Scientist: The surface our binder covers is a mostly helical stretch of a mobilization protein from Acinetobacter, with hydrophobic side chains interspersed among charged ones. The binder is an 84-residue minibinder.

Target sequence: MEDKALRNKQILVRLTIDEYQKMVASSNALQMNKSDYMRMKILTESHAQIIDPRDIHAIRIAGLVLVKLLEELKDTQLIPHELEDIKQLIDELKIIVRRLNDSVSKV

Starting binder: DDDDDEEEEGLLILVKVLIKLVRIIKKRGLDSPEAKKFKKEFKKQLKAFEKMQKNPMSKKAKLKYLLDIAQLVIDIAEFLLENQ

Folding the sequences together gives this model.
Amino acid sequence: MEDKALRNKQILVRLTIDEYQKMVASSNALQMNKSDYMRMKILTESHAQIIDPRDIHAIRIAGLVLVKLLEELKDTQLIPHELEDIKQLIDELKIIVRRLNDSVSKV
Amino acid sequence: DDDDDEEEEGLLILVKVLIKLVRIIKKRGLDSPEAKKFKKEFKKQLKAFEKMQKNPMSKKAKLKYLLDIAQLVIDIAEFLLENQ
């Protein structure tokens, strides 16, 4: 009982500026801190056959951002930068939904 | 696992997104067969959401419902993007 799961191990990884910016952009889009995002990426392979709760979280976050973007519309027309943001969110949502559907099918 | 509440919170938020998307369909006066199908499916899913709030669902049932709602959001959003 006494071996609690402590996070007391670390590694140092050097990234190029482009790699770092991509990682930061991905974590920010999902509203995760960098450690949580990296841990999710490293450990997701072990959960390929099981529903990953972080995918459920990502759907909720994508929904929140979509609500904000749609509330900023002044009328029924989408302006160019809102259009691109919405496209990007929809593309991410498609990836998550596909991954979750695959997991449900295999179980 | 953080718990069942995150699935339900995601559902609530995606239903809000659906409401806003269908409002755009209505304000643009879109009446194609696709637009009519989306409005019909939205009404069906809104009734299902109201039933879900009264009758607890299993985690698997909530997940399937969340994915159905998410797919509808995707389909309507893409429809609107194609009809800009």

How do the two fit together?

Colleague: The binder's first helix runs along the target from Ile56 to Thr76, while its third lies mainly against the stretch from Leu83 to Val104. All the structures and binding outcomes here are computed, not measured. Each candidate is built on the best design so far, the reference, and compared with it.

Scientist: Does E78N, in the third helix, reduce the binder's affinity for the target?

Colleague: Yes, predicted affinity falls sharply. The binder's Glu78 lies against target Lys94 and forms a salt bridge with it. With asparagine, no reliable docked arrangement emerges. A shorter, uncharged side chain cannot keep that bridge, which may explain the loss.

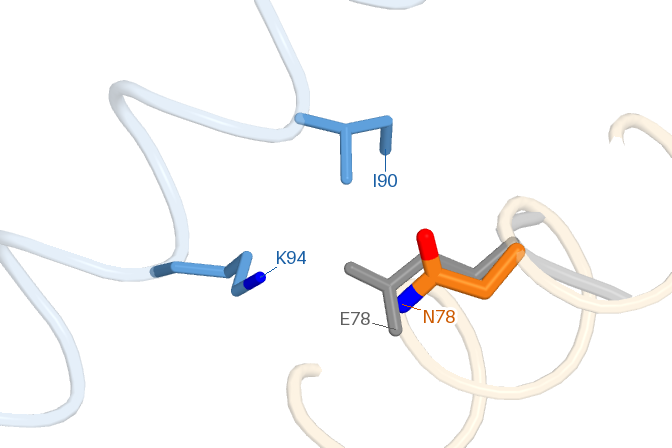
E78N overlaid on the reference pose near target Ile90 and Lys94, with the old side chain gray, the new one orange and target residues blue. Here and below, any dashes link polar atoms that lie close in one sampled model; the description keeps to bonds found in a majority of the models.

Scientist: Is the binder worse than the reference after K16E, in the first helix?

Colleague: No, it is predicted to bind better, and becomes the reference. Lys16 only grazes target Val67, whereas glutamate settles against it. The new charge also sits near target Glu71, which should be unfavorable, so the closer packing may outweigh some repulsion.

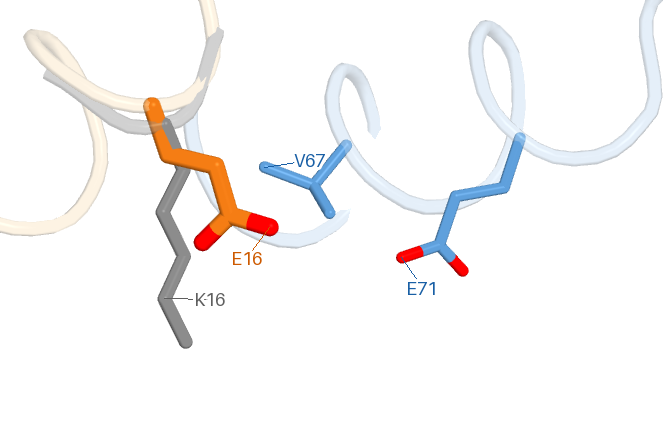
K16E beside target Val67 and Glu71.

Scientist: Does E9H hurt binding?

Colleague: No, modelled binding is essentially unchanged, and the reference stays. In the first helix, histidine keeps Glu9's packing against target Arg60 but gives up the salt bridge. Binder Ile13 also loses Arg60, while binder Lys64 reaches target Val104. The bridge seems dispensable, perhaps because binder Glu6 also pairs with Arg60.

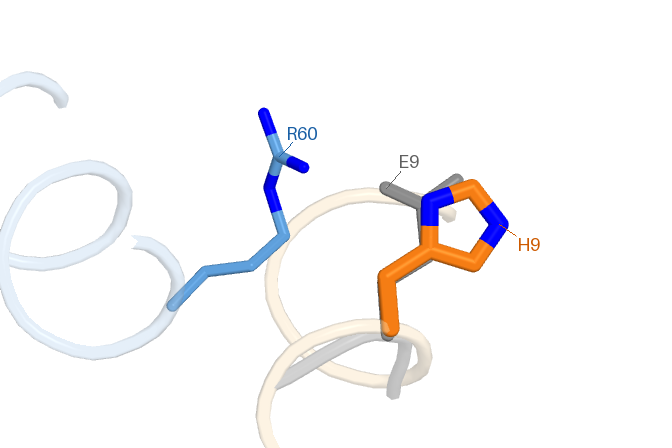
E9H beside target Arg60.

Scientist: Is V17I harmful or helpful to the complex?

Colleague: Very harmful, by prediction. Val17, in the first helix, fits against target Gly63 and Leu66, and the isoleucine version has no convincing placement. Glycine lets a neighboring helix approach closely, so there may be no room for even one extra carbon.

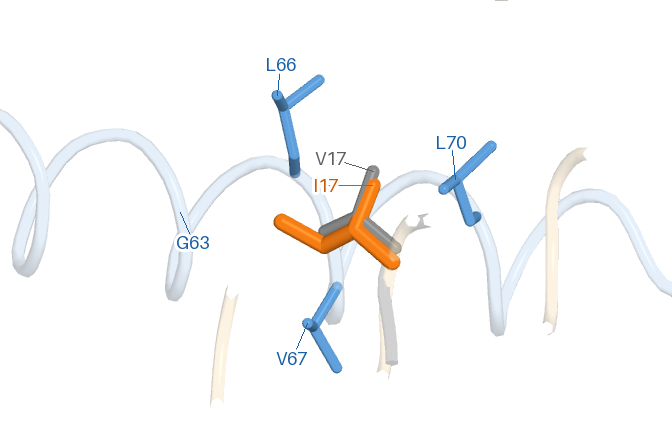
V17I among target Gly63, Leu66, Val67 and Leu70.

Scientist: Should E16F be avoided?

Colleague: Yes, computed binding drops steeply. Phenylalanine still touches target Val67 and removes the like charge near Glu71, but binder Arg28 loses its packing and backbone hydrogen bond at target Thr76. The ring might shift the first helix, though the local contacts don't explain the loss.

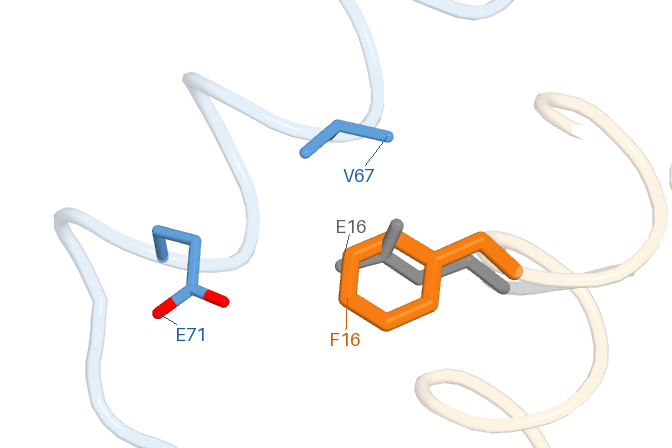
E16F beside target Val67 and Glu71.

Scientist: Does L66I weaken affinity?

Colleague: Yes, expected affinity is far lower. The binder's Leu66, in the third helix, rests on target Ile59, and after the swap the complex cannot be modelled with confidence. Isoleucine is the same size but branches next to the backbone, which could spoil either the fit or the helix.

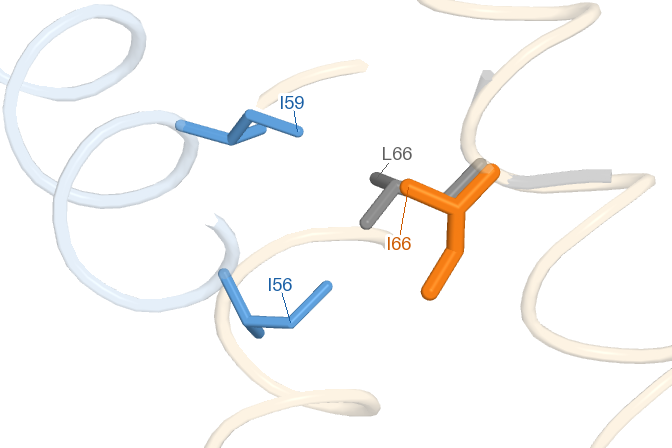
L66I near target Ile56 and Ile59.

Scientist: Is the binder worse off with L67F, next door?

Colleague: Yes, it is predicted to bind far worse. Leu67 nestles among target Val97, Leu100 and Asn101, while the phenylalanine candidate finds no dependable position. A broad, rigid ring is probably too much for that space.

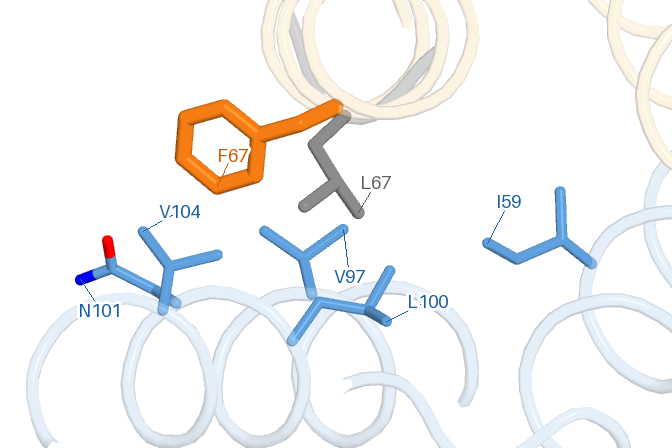
L67F among target Ile59, Val97, Leu100, Asn101 and Val104.

Scientist: Does L81K hurt binding?

Colleague: Yes, badly, in the prediction. Leu81, near the end of the third helix, contacts target Leu83 and Lys87. With lysine, the binding mode becomes uncertain. It would put a charge against a leucine and close to another positive side chain, and either could be costly.

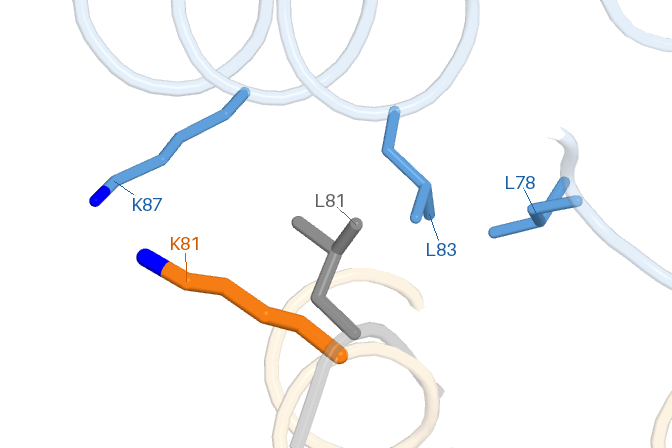
L81K overlaid on the reference pose near target Leu78, Leu83 and Lys87.

Scientist: Is L21D helpful or harmful?

Colleague: Harmful, with a clear predicted loss. Leu21, in the first helix, packs against target Leu70, which aspartate hardly reaches. Binder Arg28 also loses its packing on target Thr76. Binder Leu81 gains target Ile86, and the like-charge pairings of binder Glu16 and Glu78 ease, but apparently that cannot replace the hydrophobic contact.

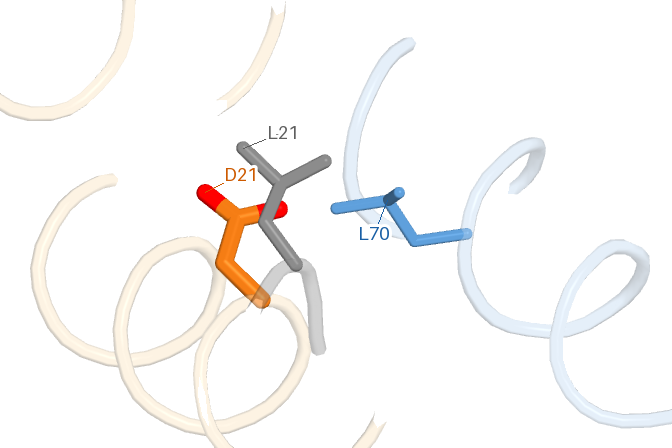
L21D beside target Leu70.

Scientist: Should we avoid I74V?

Colleague: Yes, modelled binding drops a long way. From the third helix, Ile74 contacts target Leu93, Lys94 and Val97. Valine keeps Leu93 and Lys94 and touches Ile90, but loses Val97. Farther off, binder Glu7 leaves target Ile56 as binder Leu66 meets it, and binder Arg28 lets go of target Thr76. The smaller side chain may make the whole binder settle differently.

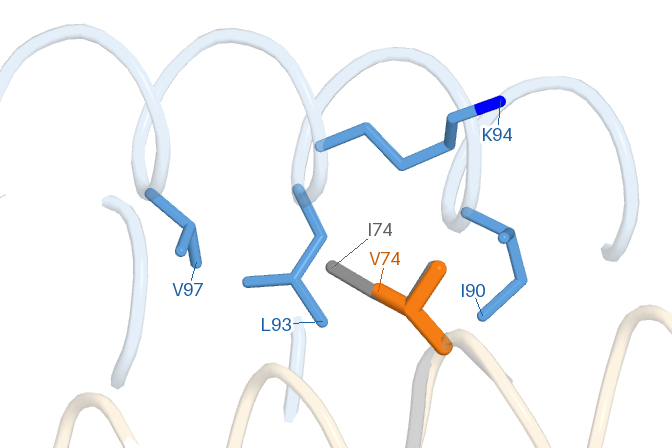
I74V among target Ile90, Leu93, Lys94 and Val97.

Scientist: Does L81N lower affinity?

Colleague: Yes, computed affinity is much lower. Leucine's contacts with target Leu83 and Lys87 give way to a complex with no well-defined arrangement. Since neutral asparagine fares badly just as lysine does, the shared problem is probably the loss of hydrophobic packing.

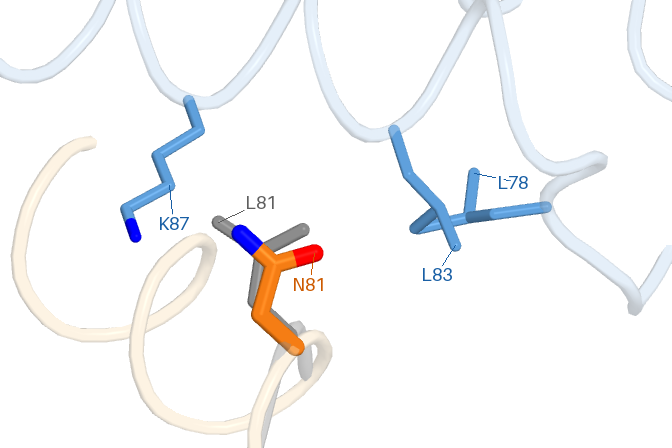
L81N overlaid on the reference pose near target Leu78, Leu83 and Lys87.

Scientist: Does L14R make a worse binder than the reference?

Colleague: Yes, far worse by prediction. Leu14, in the first helix, leans on target Ile59, and the arginine version cannot be placed reliably. A long, positive side chain likely suits neither that hydrophobic neighbor nor nearby target Arg60.

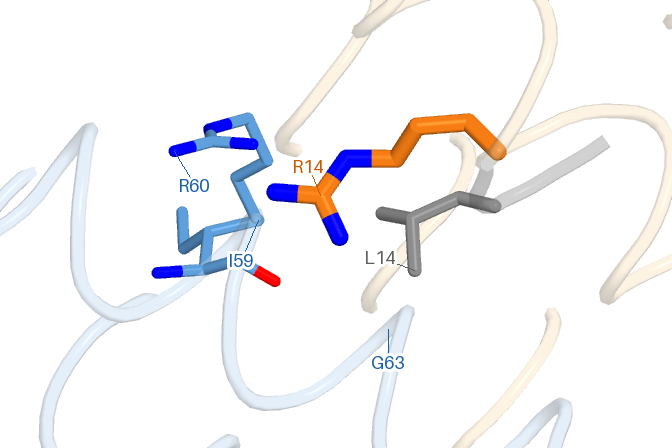
L14R overlaid on the reference pose near target Ile59, Arg60 and Gly63.

Scientist: Does E16R hurt binding?

Colleague: Yes, predicted binding suffers greatly. Glu16 lies on target Val67 near Glu71, and although arginine could in principle pair with Glu71, no trustworthy complex results. Glutamate thus outperforms lysine, phenylalanine and arginine here. Perhaps its smaller size fits better, or it steadies the binder's own helix by pairing with Lys20 a turn away.

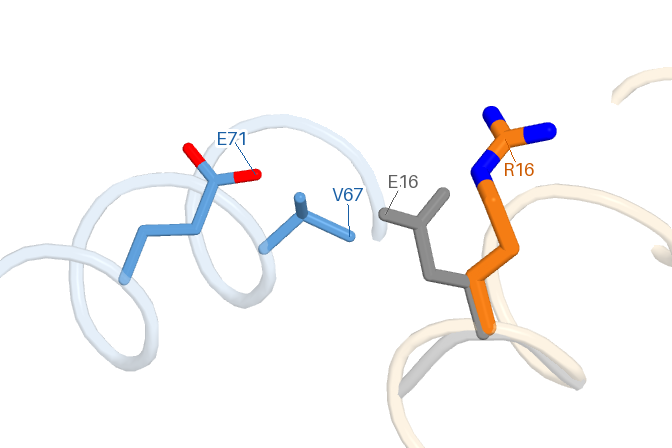
E16R overlaid on the reference pose near target Val67 and Glu71.

Scientist: Is Q84N harmful or helpful?

Colleague: Helpful, according to the prediction, so it joins K16E in the reference. At the binder's tail, Gln84 contacts target Leu83. Asparagine keeps that, packs against Leu78 and forms a hydrogen bond to the Leu78 backbone, while binder Leu81 gains target Ile86. The shorter side chain seems to put its amide just where the target's loop can use it.

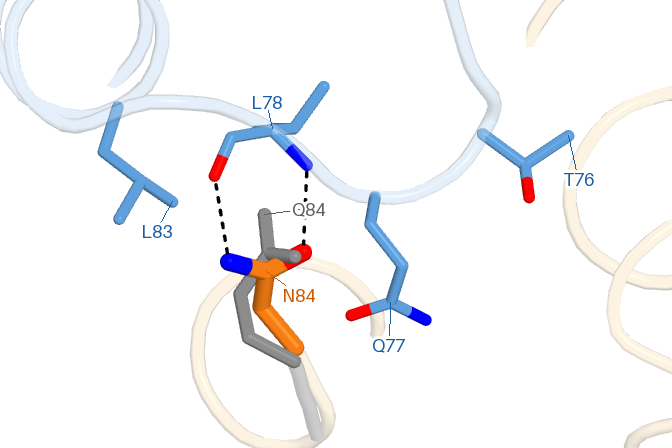
Q84N near target Thr76, Gln77, Leu78 and Leu83.

Scientist: Should D3M be avoided?

Colleague: Yes, expected binding drops, and we keep the reference. At the start of the first helix, neither aspartate nor methionine has a lasting target contact. Binder Leu63 loses target Ile56, while binder Glu6, Lys60 and Glu78 gain packing on target Arg60, Val104 and Ile90, respectively. These shifts offer no clear explanation, though acidic residues often stabilize the start of a helix.

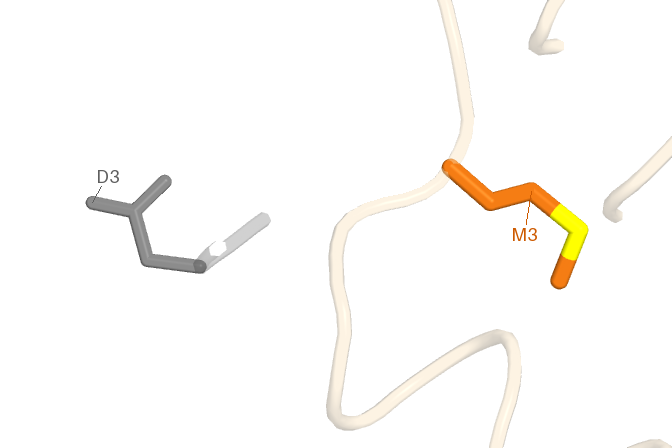
D3M with the old binder laid onto the new pose, and no target residue close enough to be drawn.

Scientist: Does E7I reduce affinity?

Colleague: No, predicted affinity rises, and the mutation goes into the reference. Both side chains, early in the first helix, rest on target Ile56, but isoleucine offers a hydrophobic surface in place of a charged one, presumably a better match. Binder Lys64 also gains contact with target Val104.

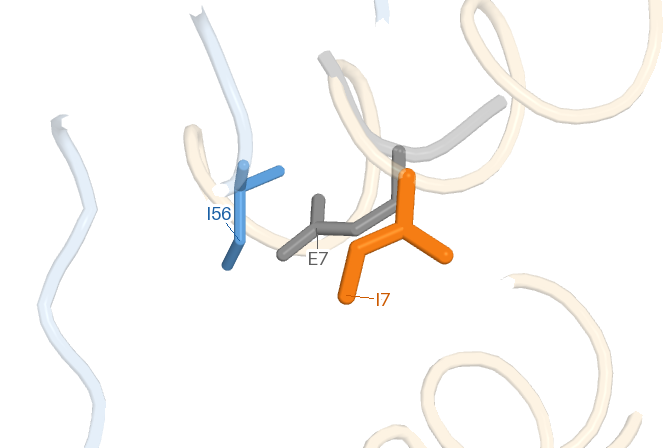
E7I beside target Ile56.

Scientist: Is the binder worse after R28F?

Colleague: Yes, its modelled binding is far worse. Arg28, at the end of the first helix, lies against target Thr76 and hydrogen-bonds to its backbone. With phenylalanine, the docking is unresolved. The ring cannot donate that bond, so the binder may lose an anchor on the loop.

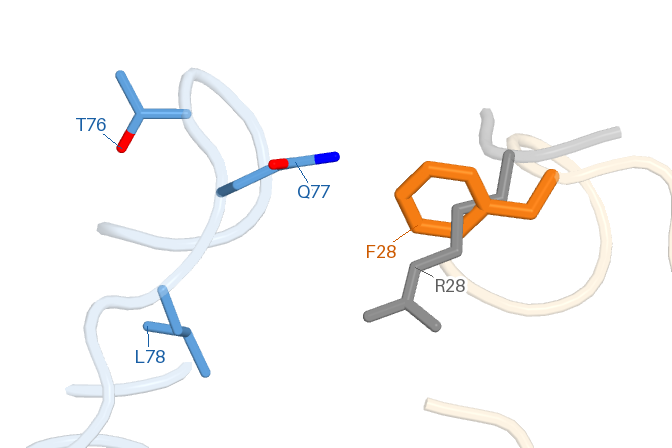
R28F near target Thr76, Gln77 and Leu78.

Scientist: Does N84F hurt binding?

Colleague: Yes, computed binding weakens severely. Asparagine's hydrogen bond and packing at target Leu78 disappear, and phenylalanine only brushes Leu73 and Leu83. Binder Lys27 loses target Thr76, although binder Leu14 picks up target Ile59. Despite the surrounding leucines, this spot seems to prefer a small polar group.

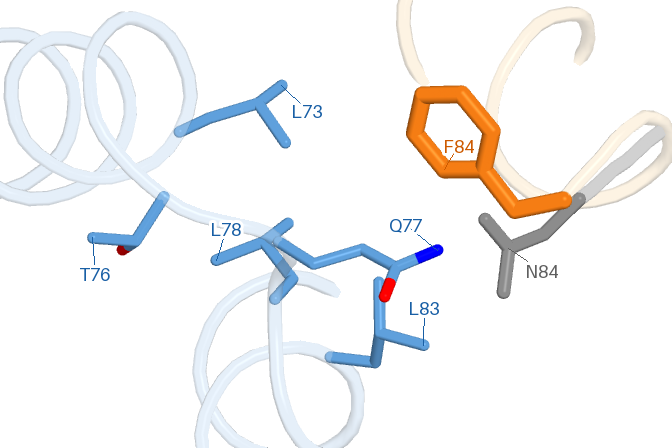
N84F near target Leu73, Thr76, Gln77, Leu78 and Leu83.

Scientist: Which design comes out best overall?

Colleague: The one carrying E7I/K16E/Q84N. It is predicted to bind far better than the starting binder, with a confidently modelled interface.

Final binder: DDDDDEIEEGLLILVEVLIKLVRIIKKRGLDSPEAKKFKKEFKKQLKAFEKMQKNPMSKKAKLKYLLDIAQLVIDIAEFLLENN

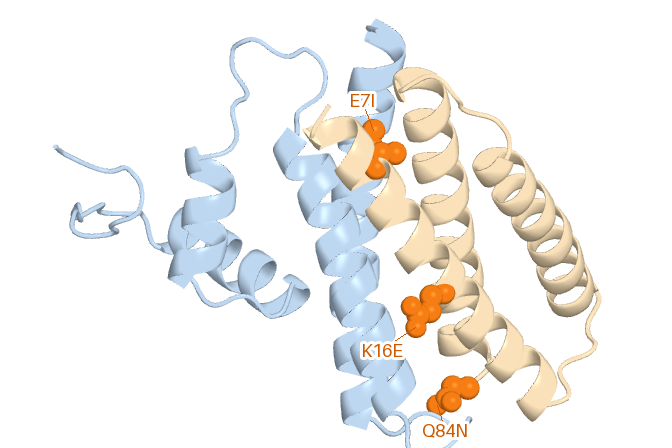
The final complex, with the target pale blue, the binder pale orange and side chains that differ from the start shown as orange spheres.

Scientist: So what does this target want from a binder?

Colleague: The predictions favor closely fitted aliphatic side chains along both contacting helices. In the first, that means binder Ile7 on target Ile56, Leu14 near Ile59, Val17 against Gly63 and Leu21 on Leu70. In the third, it means binder Leu66 on target Ile59, Leu67 by Leu100, Ile74 among Ile90, Leu93 and Val97, and Leu81 on Leu83 and Ile86.

They also favor specific polar partners: binder Glu78 for target Lys94, and Arg28 and Asn84 for the loop backbone at target Thr76 and Leu78. Binder position 16 does best with glutamate despite nearby target Glu71, while position 9 tolerates histidine, and Asp3 is worth keeping even without a steady contact.

They argue against charged or polar replacements for the packed leucines, and against aromatic rings at binder positions 16, 28, 67 and 84. Even small changes of shape at positions 17, 66 and 74 are best avoided, since each is predicted to cost a great deal.